The target was a bacterial cupin domain-containing protein: MVIKFGNGEKRPDGSVSYPIKDHQSLLRHVAYRIVTPNQPFGPHEHEGDELWYILKGKAIVNIGGKISEVEEKDLIICPSGVSHGMSSDSEVLWLCIG

The starting nanobody, numbered sequentially along its chain, was: QVQLQESGGGLVQAGGSLRLSCAASGRTDIITVMAWFRQTPGKEREFVAAISRRWGITLYADSVKGRLTISRGNAKNTVSLQMNVLKPDDTAVYYCAAITHTGVTIEAYWGQGTQVTVSS

In silico complex, binder last:
């Protein structure tokens, strides 16, 4: 099965949610997301591990009080139940997989 | 390794302002992020604000966004926290942190803390 970007659910902030629930995936969601200076992500907290992959840009993340610089091609692991957020002074394109 | 010295705490009335400062010394070359945390008695330290060393990118807790501003200080390896429109809920010991990232390991070095008390 292949899900084209154009067949995803586009949100007002420019993110795209891929419709994976009909695929019997163990994943809960897969989304292309955008962070901007005026639109940071989180902090959020929920059950289920989450992976973040940086497609473009530079950011600072806080994963359960562990704060780090991240940039293109970095992988961030957000463990279940741990608070997680991202901020940048520029546009960041990234995948959110959970 | 890394030593931190905080200053600028004190007593202030609600709606008032304070400016905290923190200077890092020692192995400052390994620092990637400077941050502020705060702690009230009987609770765990909570994140307040952070600033990236390489890019100056900032991150704020939702509870302080728009009222507190982290910035680099004038001196090298110095950060400030400008605290405006203070509320009694902001009363805490404020800790400066220098955060290092070596391989996959993220560690923090802590200052001694400075008391901020906001009266009603």
């Amino acid at each position: 099965m292949v899900i084209k970007f154009g067949n995803g659910e586009k949100r007002p902030d420019g993110s795209v949610s891929y419709p994976i629930k009909d695929h019997q995936s163990l994943l809960r969601h897969v989304a292309y997301r955008i962070v901007t200076p005026n639109q940071p992500f989180g902090p959020h907290e929920h059950e289920g591990d989450e992976l973040w992959y940086i497609l473009k840009g530079k950011a600072i993340v806080n994963i359960g009080g562990k704060i780090s610089e991240v940039e293109e091609k970095d992988l961030i692991i957000c463990p279940s139940g741990v608070s997680h957020g991202m901020s940048s002074d520029s546009e960041v394109l990234w995948l959110c997989i959970g | 390794q890394v030593q931190l010295q905080e200053s600028g705490g004190g007593l202030v009335q609600a709606g008032g302002s304070l400016r905290l400062s923190c200077a890092a010394s020692g192995r400052t070359d390994i620092i990637t992020v400077m941050a502020w945390f705060r702690q009230t008695p009987g609770k765990e330290r909570e994140f307040v604000a952070a600033i990236s060393r390489r890019w100056g990118i900032t991150l704020y807790a939702d509870s302080v966004k728009g009222r507190l501003t982290i910035s680099r200080g004038n001196a090298k390896n110095t950060v400030s926290l400008q605290m405006n429109v203070l509320k009694p809920d902001d009363t805490a010991v404020y800790y400066c942190a220098a955060i290092t990232h070596t391989g996959v390991t993220i560690e923090a070095y802590w200052g001694q803390g400075t008391q901020v008390t906001v009266s009603s």

All structures and binding outcomes here came from computational predictions of the complex, not from measurements.

## Trial 1: S52L

S52, in the binder's CDR2, lay against target E69 and hydrogen-bonded to it. With S52L, predicted binding deteriorated sharply versus the starting design. The variant could not be placed reliably on the target. Leucine has no hydroxyl to offer the carboxylate, and its bulk probably crowded the site.

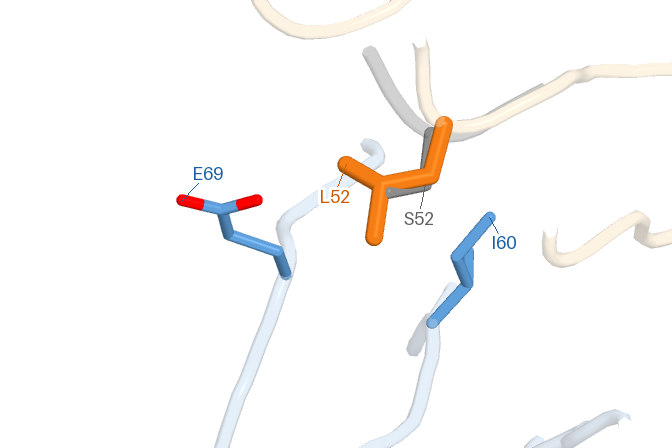
S52L near target I60 and E69, with the old side chain gray, the new one orange and target residues blue. Dashes in these pictures mark polar contacts in a single prediction; only those that persist from model to model count as bonds in the text.

## Trial 2: T100I

T100, in the binder's CDR3, made no consistent contact with the target. The T100I variant was predicted to bind better and became the running best. The isoleucine made no consistent contact either, but binder I106 now reached target I67. The effect may have been indirect, through the shape of the loop.

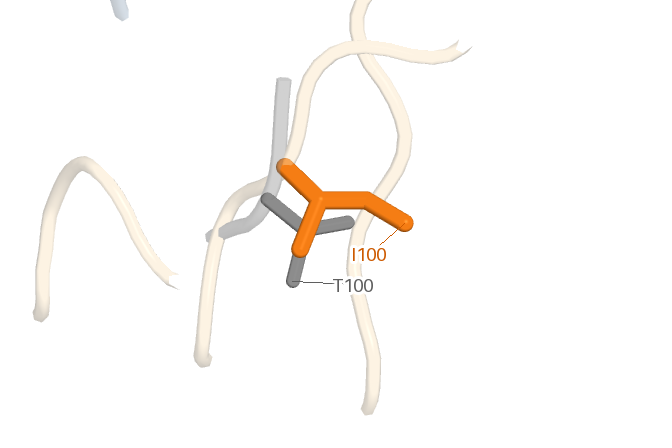
T100I, with no target residue close enough to be drawn.

## Trial 3: R53M + I99V

Binder R53 in CDR2 had a backbone hydrogen bond with target E69, and I99 in CDR3 rested against target I67. R53M + I99V appeared neutral in the predictions and was not kept. Both new residues only grazed those partners, while binder R54 stopped packing against E69 and I106 lost I67. These contacts were apparently dispensable.

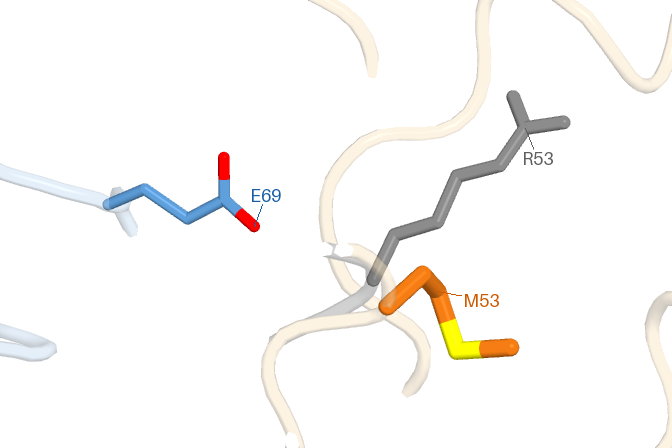
R53M beside target E69.

## Trial 4: L59A

Binder L59, in CDR2, touched target I60, N62 and S87. L59A was modelled as binding more loosely than the running best and was dropped. Alanine kept only I60, and the surroundings shifted: binder V33 traded I60 and I67 for E69, and F37 lost I67. New contacts from binder S52 to I60 and from T58 to D89 apparently did not replace the larger hydrophobic side chain.

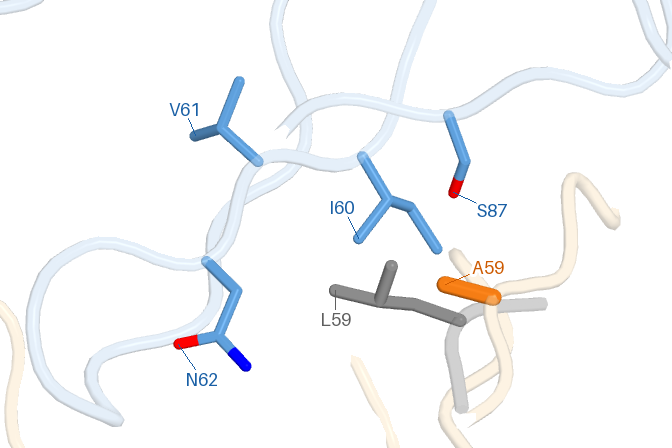
L59A among target I60, V61, N62 and S87.

## Trial 5: R53M

This trial changed only binder R53, with its backbone hydrogen bond to target E69. Incorporating R53M left predicted affinity about the same, and the running best stood. Methionine merely brushed E69, and binder V33 lost target I67. Neither the arginine's charge nor that hydrogen bond seemed essential.

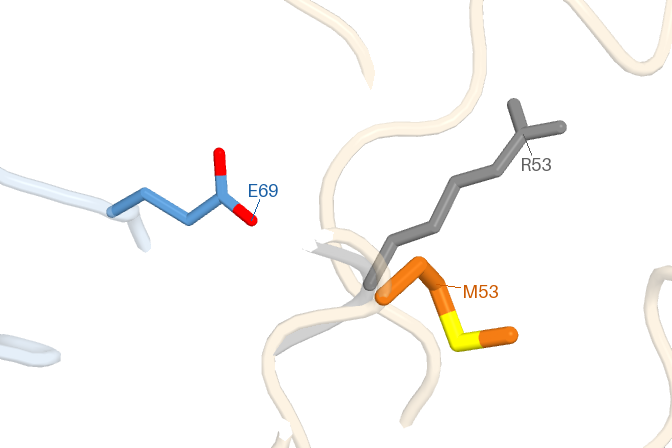
R53M next to target E69.

## Trial 6: R53M + L59I + T102V

Binder R53 was hydrogen-bonded to target E69, L59 touched target I60, N62 and S87, and T102 in CDR3 had no regular partner. With R53M + L59I + T102V, predicted binding improved, and all three were carried into the new running best.

I59 kept I60 and S87 and exchanged polar N62 for hydrophobic M86, a plausible match for isoleucine. M53 hardly reached E69, V102 made no consistent contact, and binder I106 lost I67. R53M had been neutral alone, which pointed toward the other two mutations, though neither was isolated.

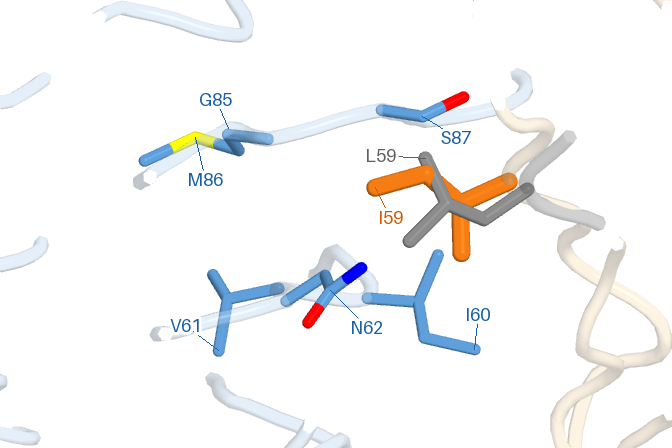
L59I with target I60, V61, N62, M86 and S87.

## Trial 7: V33T + I57K

Binder V33, in CDR1, contacted target I60, I67 and S68, while I57 in CDR2 lay across target K58, A59, I60, S88 and D89. The V33T + I57K variant was predicted to bind far worse and was discarded. It gave no trustworthy binding arrangement. Both mutations put polar groups against hydrophobic surface, and the lysine may also have been repelled by target K58.

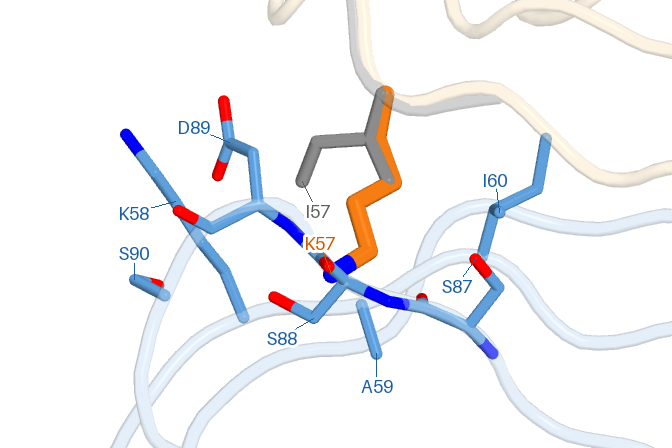
I57K, overlaid on the earlier design's pose, near target K58, A59, I60, S88 and D89.

## Trial 8: V33L + T58I + I99T

Binder V33 touched target I60, I67 and S68, T58 in CDR2 had a backbone hydrogen bond with target S87, and I99 leaned on I67. In the predictions, V33L + T58I + I99T compromised binding severely, so none was kept.

L33 retained valine's partners and T99 hydrogen-bonded to the I67 backbone, but I58 lost the S87 bond and only skimmed target D89. Binder R54 lost its backbone bond with E69, A50 lost I67 and I57 lost A59. Despite new contacts elsewhere, CDR2 seemed less well seated, though no single mutation could be blamed.

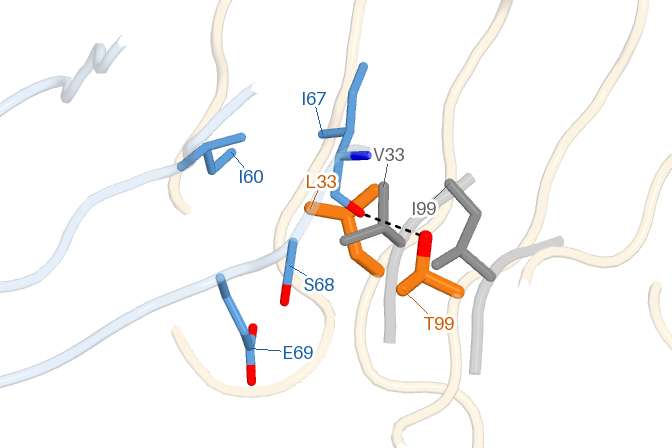
V33L and I99T with target I60, I67, S68 and E69.

## Trial 9: S52I + I59P + I99L

Binder S52 hydrogen-bonded to target E69, I59 contacted target I60, M86 and S87, and I99 touched target I67. S52I + I59P + I99L was modelled as binding much more loosely and was set aside. No dependable pose emerged. Replacing the serine with a bulky hydrophobe echoed trial 1, and proline may also have distorted the binder's strand.

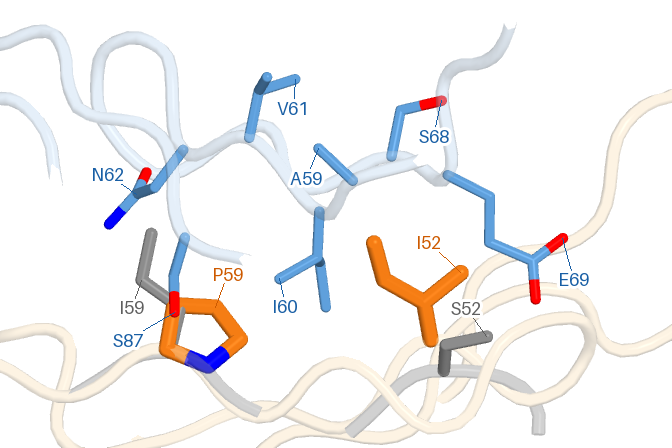
I59P and S52I, overlaid on the earlier design's pose, near target I60, N62, E69 and S87.

## Trial 10: V33I + R54D + I57V

Binder V33 and I57 both touched target I60, among other residues. R54, in CDR2, formed salt bridges with target E69 and E71 and a backbone hydrogen bond with E69. Incorporating V33I + R54D + I57V greatly reduced predicted affinity, and the running best stayed. The binder's placement became uncertain. An aspartate facing two glutamates was the obvious suspect, although the other mutations may have contributed.

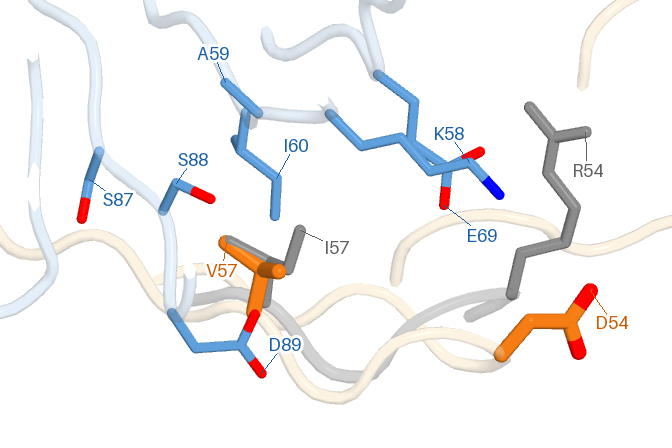
I57V and R54D near target K58, I60, E69 and D89.

## Trial 11: V33Q

Binder V33 sat against target I60, I67 and S68. With V33Q, predicted binding fell steeply versus the running best, and valine was retained. Glutamine kept I67 and S68 but swapped I60 for E69, while binder F37 lost I67 and R54 lost its backbone bond with E69. A longer, polar side chain probably fitted poorly beside the two target isoleucines.

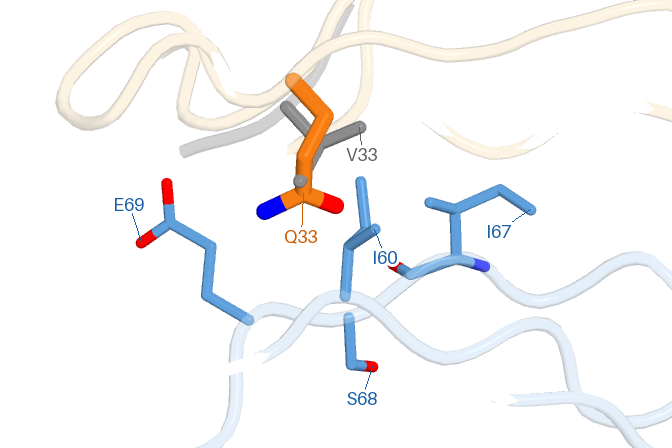
V33Q among target I60, I67, S68 and E69.

## Trial 12: S52Y + I57F

Binder S52 hydrogen-bonded to target E69, and I57 covered target K58 to I60, S88 and D89. The S52Y + I57F variant was predicted to bind much worse and was not kept. It lacked a credible pose. Two aromatic rings may have been too large for this closely fitted part of CDR2.

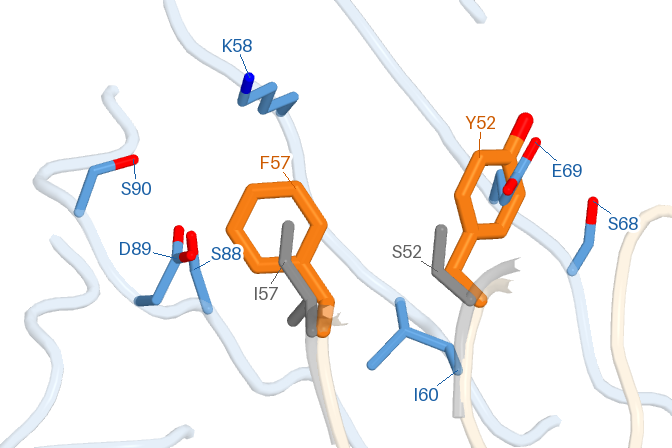
I57F and S52Y, overlaid on the earlier design's pose, near target K58, I60, E69 and D89.

## Trial 13: I51V + I57N + I106M

Binder I51 in CDR2 just grazed target I60, I57 spanned target K58 to I60, S88 and D89, and I106 in CDR3 touched target K66. I51V + I57N + I106M appeared very damaging to predicted binding and was dropped. No reliable complex was obtained. Losing the broad hydrophobic contact of I57 was a plausible cause, but it was not tested alone.

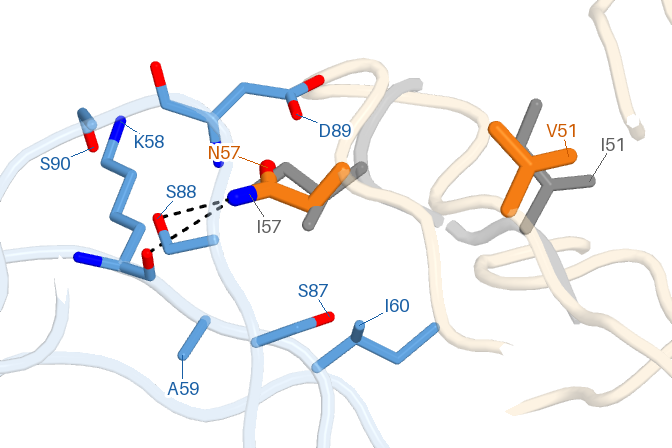
I57N and I51V near target K58, A59, I60, S88 and D89.

## Trial 14: V33A + I106Y

Binder V33 contacted target I60, I67 and S68, and I106 rested on target K66. V33A + I106Y was modelled as binding more tightly and became the running best.

Y106 kept K66 and added a hydrogen bond to the backbone of I67. A33 only brushed I67, and binder F37 lost that contact. The new bond may have outweighed the lost packing, or alanine may have relieved crowding, but the paired mutations could not be separated.

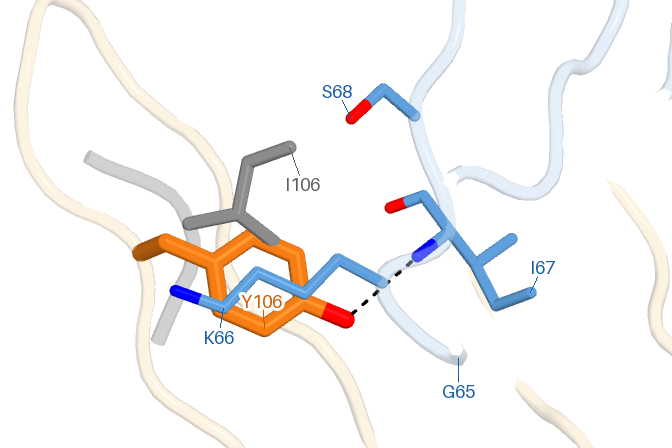
I106Y with target G65, K66, I67 and S68.

## Trial 15: S52E + R54N + Y106F

Binder S52 hydrogen-bonded to target E69, R54 paired with target E69 and E71, and Y106 touched target K66 and bonded to the I67 backbone. Incorporating S52E + R54N + Y106F cut predicted affinity drastically, so the running best was unchanged. The pose was unresolved. Adding an acid and removing a positive charge beside two glutamates was probably unfavorable, and the tyrosine hydroxyl was gone too.

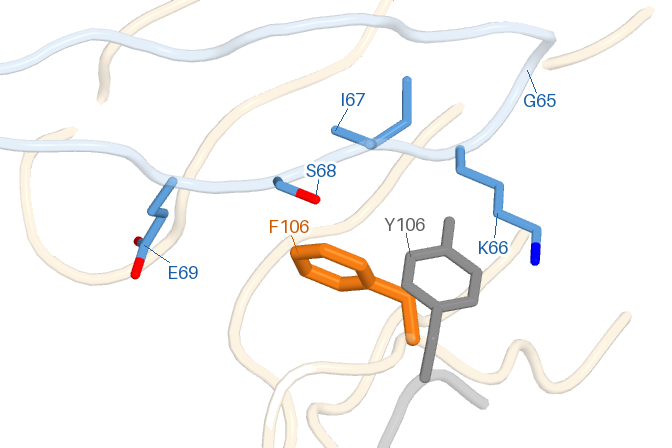
Y106F, overlaid on the earlier design's pose, near target K66, I67 and S68.

## Trial 16: I59V + Y106F

Binder I59 now contacted target I60, V61, M86 and S87, while Y106 engaged target K66 and the I67 backbone. With I59V + Y106F, predicted binding deteriorated heavily, and both were rejected. The variant had no convincing placement. Valine offered less hydrophobic surface and phenylalanine lacked the hydroxyl, so either loss, or both, could have been responsible.

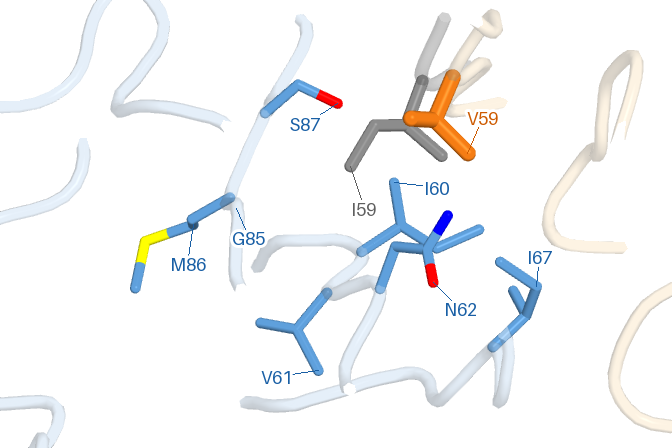
I59V among target I60, V61, M86 and S87.

## What the target wants from a binder

The overall best came from trial 14 and carried V33A + R53M + L59I + T100I + T102V + I106Y. It was predicted to bind far better than the start, with moderate confidence in the modelled interface.

Its sequence was: QVQLQESGGGLVQAGGSLRLSCAASGRTDIITAMAWFRQTPGKEREFVAAISMRWGITIYADSVKGRLTISRGNAKNTVSLQMNVLKPDDTAVYYCAAIIHVGVTYEAYWGQGTQVTVSS

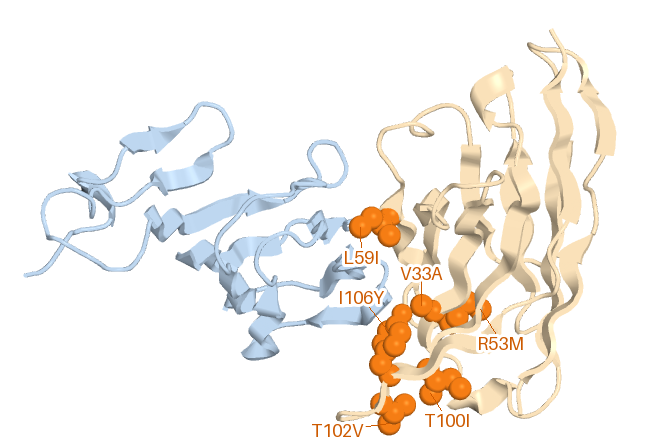
The final complex, with the target pale blue, the binder pale orange and the side chains that differ from the start as orange spheres.

The predictions favored a binder that covered the target's hydrophobic I60 and I67 and complemented its acidic E69 and E71. CDR2 carried most of this interface. Small, polar S52 and positive R54 served the acidic patch, and W55, never varied, lay across target K58 and E69 to E71. Binder I57 and I59 supplied branched hydrophobic side chains around I60, with the T58 backbone bonded to target S87.

Around target I67, the favored arrangement had binder F47, A50 and I99 providing nonpolar contact, H101 hydrogen-bonding to target S68, and tyrosine at 106 reaching the I67 backbone. Binder position 33 did best with alanine or valine, position 53 tolerated methionine, and isoleucine at 100 helped without consistent target contact.

The clearest things to avoid, each from a single mutation, were leucine at binder position 52, glutamine at 33 and alanine at 59. The predictions also disfavored every variant that replaced R54, I57 or Y106, though those mutations always came with others.